User: The target is the bacterial two-component response regulator KdpE.

Target sequence: MDLGLPDGDGLTYIQDLRQWSAIPIIVLSARSSEEDKVAALDAGADDYLSKPFGISELLARVRVALRRHSGGSQESPLVNFADISVDLINRQVTRAGIDLHLTPIEFRLLSALLANAGKVITQRQLLNQVWGPNYVEHSHYLRIYMGHLRQKLESDPTRPQHLITETGVGYRFIP

Starting binder: QPPPRRYILLFVRGEGGSFAAVIPADDDEETERFLRRLARAVNDGDDDEDIRAILLRLAAARRRQ

Here is the predicted structure of the unmutated complex.
């Protein structure tokens, strides 16, 4: 398949492609409609970037999409970044080979971020996933626990390299 | 045996039309350069024809490998 699509809605193209291909799909858009974003993701796109977006962000999104499609080779219970190792099955975390204690909430928060590496997760989504639907307005809990994770996992908690705030939106884990 | 070549579909929604290209997703400087040009063109609101030209060059570079 080469360049160019027939006139009309490109979303049907994505839907049709998904019936026979799992190729990673990233949408880049000069439009900033929230409806277009949701529709593209629902059609099967792996990510959607609307302008303005950074070049490093695009490259990171490409890398994440490729990892998700190539990472099905086995149960991979270990996630590693910097000197941190996370065992998602046994719920164990080490830093430089030494056991590092996380509370149950801290581990659930970390797990949610790791499962979506490279992808922004909104404050509402994280609160819902970690504390439940009755807590989606309690953003101060999320900020506190993100601070705890940064203190335990980042080499400089005030300048995080892995647990990134996406201002006004939520958080992103960068491996 | 080398790992399988990895590909990604970039679906670009311009101001008036949509374009798609399958590109090699290996970490090389030529691919990064074209992705950089593409990102800049979309951010700047370049014409669909200019965006399509960038995608065509990326596809052509893939053929030479």
């Amino acid at each position: 398949m080469d360049l160019g699509l027939p006139d009309g809605d490109g979303l049907t193209y994505i839907q049709d492609l998904r019936q026979w291909s799992a190729i990673p799909i990233i949408v880049l858009s000069a439009r900033s409609s929230e409806e277009d974003k949701v529709a593209a993701l629902d059609a099967g796109a792996d990510d959607y970037l609307s302008k303005p977006f950074g070049i490093s962000e695009l490259l990171a999104r490409v890398r994440v999409a490729l990892r998700r499609h190539s990472g099905g080779s086995q149960e991979s219970p270990l996630v590693n970044f910097a000197d941190i190792s996370v065992d998602l099955i046994n719920r164990q975390v080490t830093r430089a080979g030494i056991d590092l204690h996380l509370t149950p909430i801290e581990f659930r928060l970390l797990s949610a971020l790791l499962a979506n590496a490279g992808k922004v997760i909104t404050q509402r989504q994280l609160l819902n996933q970690v504390w439940g639907p009755n807590y989606v307005e309690h953003s101060h809990y999320l900020r506190i626990y993100m601070g705890h994770l940064r203190q335990k996992l980042e080499s400089d908690p005030t300048r995080p390299q892995h647990l990134i705030t996406e201002t006004g939106v939520g958080y992103r884990f960068i491996p | 045996q080398p790992p399988p070549r990895r590909y990604i579909l970039l679906f670009v929604r311009g101001e008036g039309g949509s374009f798609a290209a399958v590109i090699p997703a290996d970490d090389d400087e030529e691919t990064e350069r074209f992705l950089r040009r593409l990102a800049r063109a979309v951010n700047d609101g370049d014409d669909d024809e200019d965006i399509r030209a960038i995608l065509l060059r990326l596809a052509a570079a893939r053929r030479r490998q």

All structures and outcomes here are model predictions, untested by experiment.

What does p.Leu38Phe + p.Ala39Met do? In the binder's first helix, Leu38 touches target Leu28, and Ala39 touches target Phe53.

Expert: The pair is predicted to be neutral, so the starting design stays. Phe38 keeps Leu28 and Met39 also reaches target Ile55 and Leu58, but binder Arg36 and Val42 lose contacts, perhaps offsetting the gain.

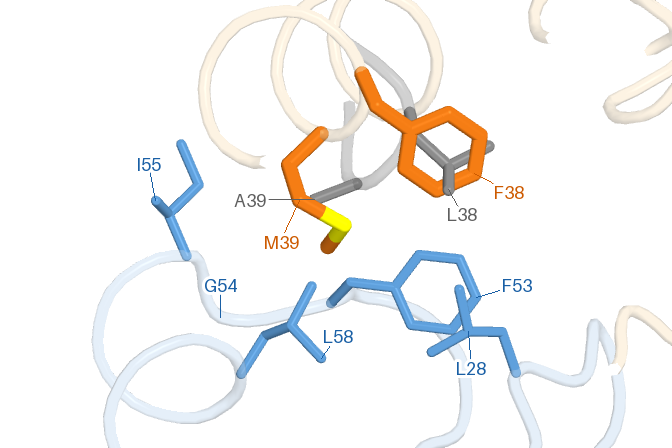
The swaps p.Leu38Phe + p.Ala39Met near target Leu28 and Phe53, with old side chains gray, new ones orange and target residues blue. In every panel, a dashed line is a polar contact in that particular model; only those that persist from model to model count as bonds in the text.

User: And p.Phe11Trp + p.Leu35Ile + p.Arg36Glu? Phe11, on the first strand, contacts target Leu5, Gly10, Tyr13, Ile14 and Val27. Helical Leu35 and Arg36 cover target Ile55, Leu58 and Leu59.

Expert: These are expected to hurt. Trp11 loses target Leu5, Ile35 adds Val62, and Glu36 keeps Ile55. Tryptophan may be too bulky, though no swap is isolated.

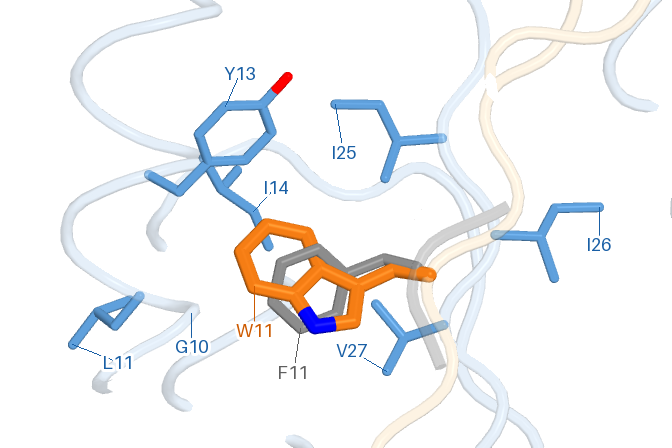
The p.Phe11Trp site with target Tyr13, Ile14 and Val27.

User: What about p.Arg13Ala + p.Leu35Ala + p.Arg36Tyr? Arg13, on the first strand, lies against target Val27 and Ser29, while Leu35 and Arg36 meet the target helix bearing Ile55.

Expert: This design is predicted to be strongly deleterious, with no reliable bound arrangement. The two alanines may strip packing from strand and helix at once.

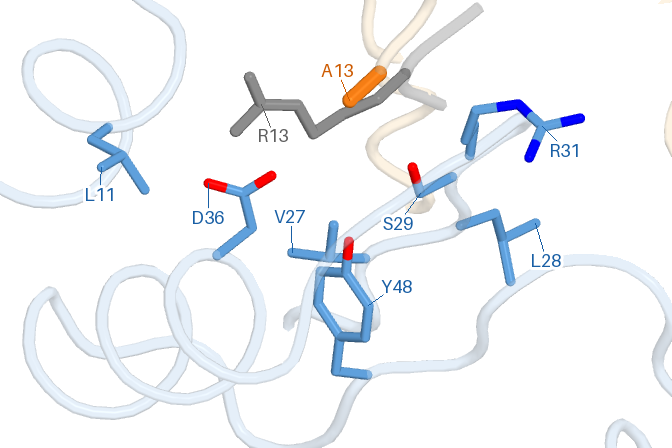
The p.Arg13Ala site with target Val27, Ser29 and Asp36.

User: How does p.Leu56Met fare? Leu56, in the second helix, has no consistent target contact.

Expert: No real change is expected, and the starting design remains. Met56 reaches target Asp2, but a nonpolar side chain probably gains little from an acidic partner.

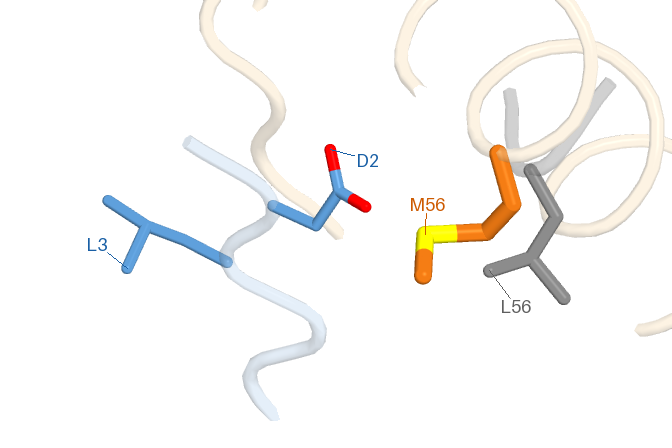
The p.Leu56Met site with target Asp2 and Leu3.

User: And p.Val22Gln + p.Leu56Phe? Val22, on the second strand, touches target Ile23, and Leu56 has no regular partner.

Expert: The pair is predicted to be beneficial and becomes the best design so far. Gln22 keeps Ile23, while Phe56 meets target Leu3. That hydrophobic pairing plausibly suits better than methionine against aspartate, though Gln22 may contribute.

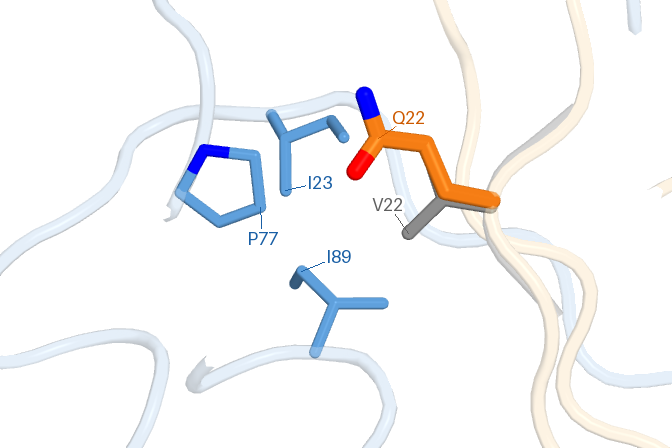
The p.Val22Gln site near target Ile23 and Ile89, with the old binder overlaid on the new pose.

User: What follows from p.Leu10Val + p.Ala20Leu + p.Asp27Glu? Strand residue Leu10 grazes target Ile26, and loop residue Asp27 grazes Arg63. Ala20, on the second strand, hydrogen-bonds through its backbone to target Leu3.

Expert: The set is expected to hurt. Val10 gains target Leu28 and Leu20 gains Tyr13, but binder Phe11 loses Tyr13 and Gly14 loses its hydrogen bond to target Arg31. Leu20 may displace Phe11 from their shared partner.

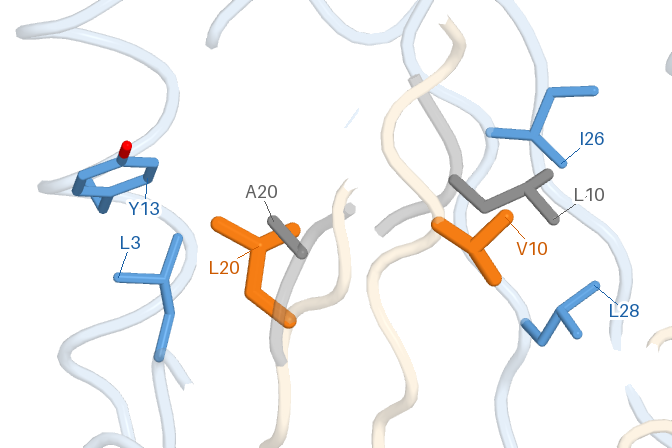
The p.Leu10Val + p.Ala20Leu sites with target Tyr13, Ile26 and Leu28.

User: What about p.Ala25Glu? Ala25 sits in a loop against target Leu66.

Expert: It is predicted to be deleterious. Glu25 still touches Leu66, but the binder's hydrogen bond from Gly14 to target Arg31 disappears. A charge beside this nonpolar surface probably pays for shedding water.

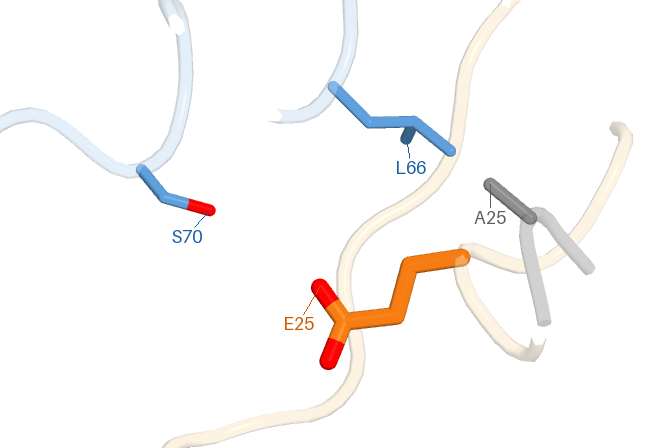
The p.Ala25Glu site with target Leu66 and Ser70.

User: And p.Glu15Ile + p.Ala20Ile? Loop residue Glu15 now only brushes target Ala30, Arg31 and Lys51, while Ala20 pairs with the backbone of target Leu3.

Expert: The predicted effect is neutral, so neither is kept. Ile20 adds target Leu5, Tyr13 and Ile89, but binder Gln22 and Leu35 each lose a contact, possibly cancelling the benefit. Ile15 stays peripheral.

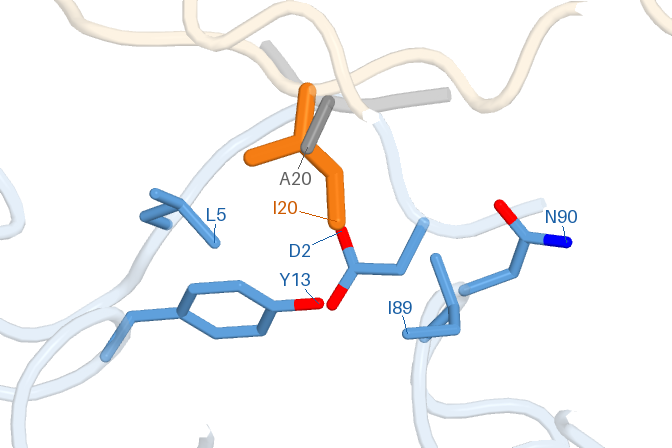
The p.Ala20Ile site with target Leu5, Tyr13 and Ile89.

User: How about p.Ala20Val + p.Leu35Ile? Ala20 has that backbone bond, and Leu35 rests on target Leu59.

Expert: Together they are expected to hurt. Ile35 adds target Leu58, while Val20 bonds to Gly4 instead of Leu3, and binder Ser18 loses its backbone bond to target Leu5. The shifted strand pairing may be costly, but either swap could be responsible.

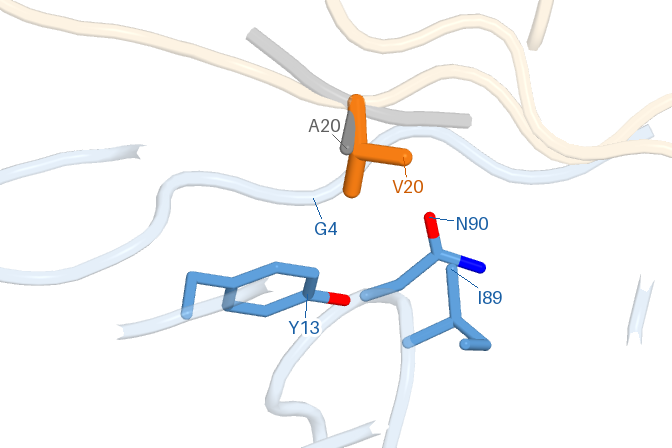
The p.Ala20Val site with target Gly4 and Tyr13.

User: What does p.Ala25Ile do? Ala25 touches only target Leu66.

Expert: This swap is expected to help, and joins Gln22 and Phe56 in the best design so far. Ile25 spans target Val62 and Leu66, and binder Arg63 gains a salt bridge to target Asp2. Given glutamate's result, this patch seems to favor nonpolar bulk.

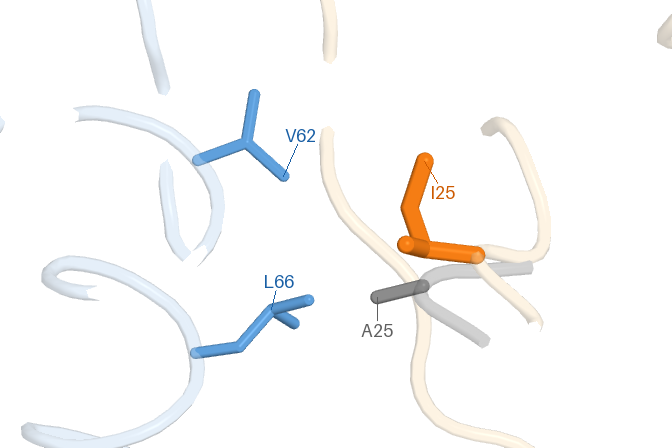
The p.Ala25Ile site with target Val62 and Leu66.

User: And p.Arg13Lys + p.Leu35Pro? Arg13 now forms a salt bridge with target Asp36, alongside backbone bonds to Leu28 and Ala30. Leu35 contacts target Leu58 and Leu59.

Expert: The pair is expected to hurt badly, and no dependable complex emerges. Proline probably disrupts the helix, so this says little about whether lysine can replace arginine.

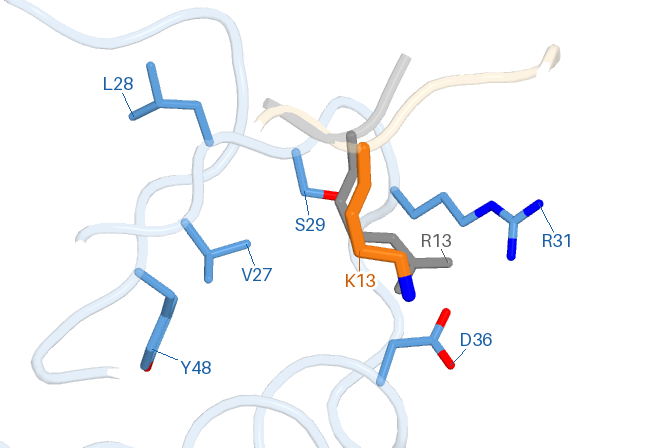
The p.Arg13Lys site with target Ser29, Arg31 and Asp36.

User: What about p.Leu58Met? The binder's Leu58, in the second helix, makes no lasting target contact.

Expert: It is predicted to be neutral and is not kept. Met58 also stays clear of the target, which likely explains the indifference.

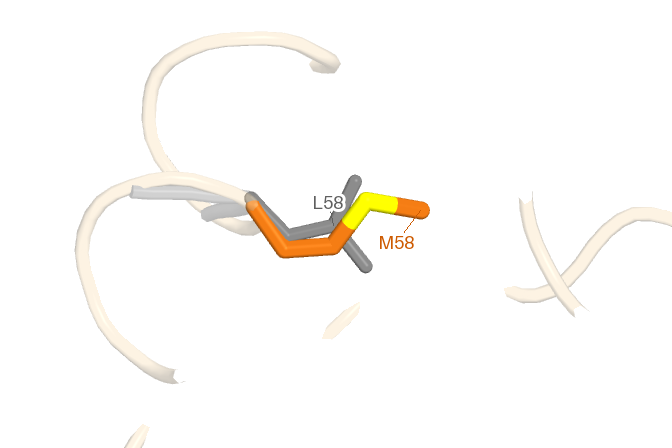
The p.Leu58Met site, with the old binder overlaid on the new pose and no target residue near enough to draw.

User: How does p.Leu9Gln + p.Arg13Phe + p.Ala39Tyr fare? Leu9, on the first strand, touches target Tyr13, Ile23 and Ile25. Arg13 pairs with target Asp36, and Ala39 meets Phe53.

Expert: A strongly deleterious effect is predicted, without a credible docked structure. Gln9 brings polarity to a hydrophobic patch, Phe13 cannot form the salt bridge, and Tyr39 may crowd its site. Any of these could matter.

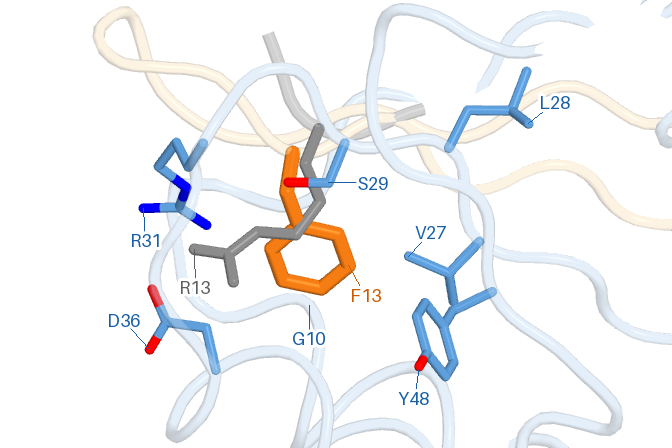
The p.Arg13Phe site with target Val27, Arg31 and Asp36.

User: And p.Leu10Glu + p.Ile25Arg + p.Arg36Asp? Leu10 skims target Ile26, Ile25 covers Val62 and Leu66, and Arg36 leans on Ile55.

Expert: These are expected to hurt severely, leaving the binder's placement uncertain. All three put charges near nonpolar target residues, a likely mismatch, though their shares cannot be separated.

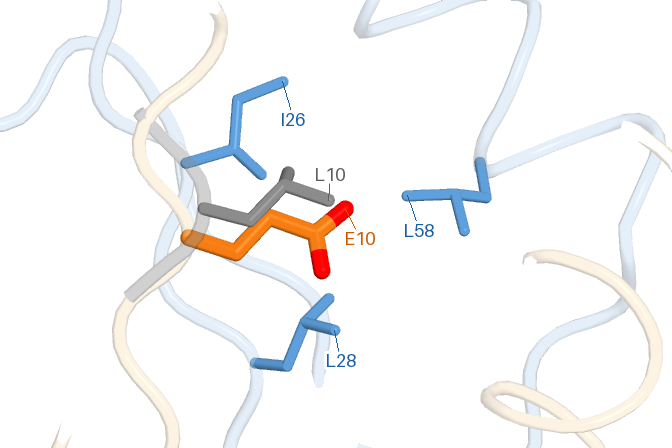
The p.Leu10Glu site with target Ile26, Leu28 and Leu58.

User: What about p.Leu9Val + p.Phe11Val + p.Ala39Thr? Leu9 and Phe11 pair with the target's backbone from Pro24 to Leu28, and both touch its Tyr13. Ala39 touches target Phe53.

Expert: The trio is predicted to be beneficial and enters the best design so far. The backbone bonds persist. Val9 adds target Ile89, Val11 gives up Gly10 and Ile14, and Thr39 adds Gly54. Valine favors strand geometry and may steady the pairing, but no single swap can take the credit.

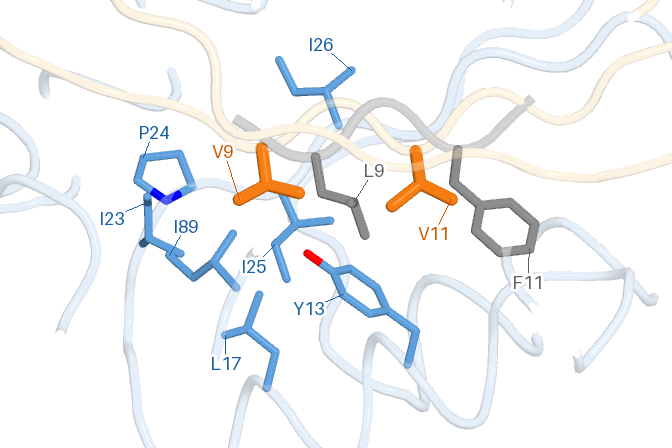
The p.Leu9Val + p.Phe11Val sites with target Tyr13, Ile23 and Ile25.

User: And p.Arg6Gln + p.Val42Ile? Loop residue Arg6 touches target Leu66, and helical Val42 touches Ala30 and Phe53.

Expert: They are expected to make little difference and are not kept. Gln6 adds a hydrogen bond to target Ser70. Ile42 gains target Leu28 as binder Leu38 loses it, probably an even trade.

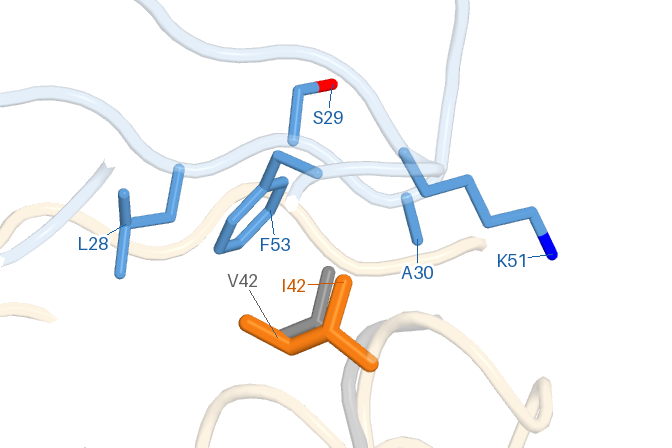
The p.Val42Ile site with target Leu28, Ala30 and Phe53.

User: What does p.Gly14Ala + p.Glu32Ala do? Gly14, in a loop, makes a backbone hydrogen bond to target Arg31, and helical Glu32 touches Leu59.

Expert: The prediction is neutral, so the best design so far stands. Ala14 keeps the bond, while Ala32 only brushes target Ile55, suggesting that the Leu59 contact contributes little.

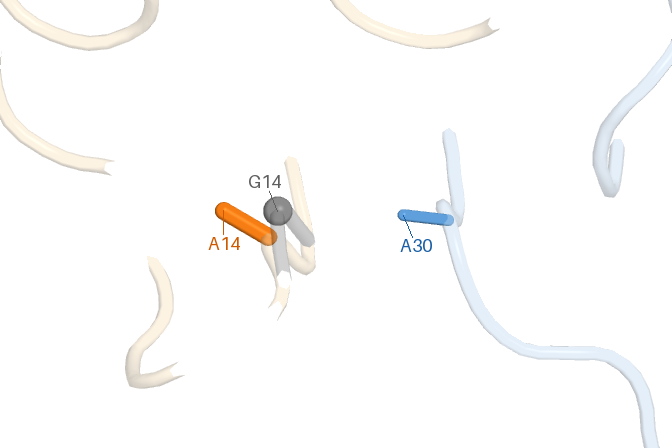
The p.Gly14Ala site with target Ala30.

User: Which design is best overall?

Expert: It carries p.Leu9Val + p.Phe11Val + p.Val22Gln + p.Ala25Ile + p.Ala39Thr + p.Leu56Phe. It is predicted to be far better than the start, with a confidently modelled interface.

Final binder: QPPPRRYIVLVVRGEGGSFAAQIPIDDDEETERFLRRLTRAVNDGDDDEDIRAILFRLAAARRRQ

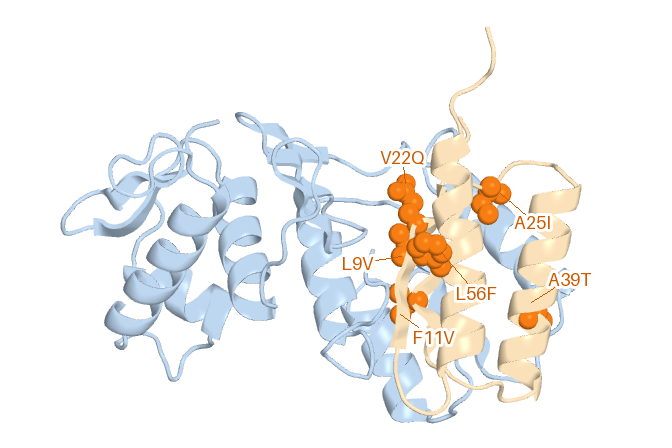
The final complex, with the target pale blue, the binder pale orange and the changed side chains as orange spheres.

User: What does this target want from a binder?

Expert: The predictions favor a binder strand that pairs with the target's backbone from Pro24 to Ala30, with compact nonpolar residues at binder positions 9 and 11, and Arg13 reaching target Asp36. Every design replacing Arg13 is predicted to be far worse, though each also carries other swaps. A second strand pairs with target Leu3 and Leu5, and enlarging its Ala20 brings no predicted gain.

Around these strands, the predictions favor hydrophobic packing. Binder Ile25 against target Val62 and Leu66 is the one gain traced to a single swap. Phe56 on target Leu3 and Thr39 on target Phe53 each belong to a favored combination, while binder Leu38 and Val42 cover target Leu28 and Ala30.

The predictions argue against charge at binder position 25 and, less certainly, against polar residues at 9 and 10, tryptophan at 11, and replacing Leu35, especially with proline. Extra contacts alone are not enough, since they often come with losses elsewhere.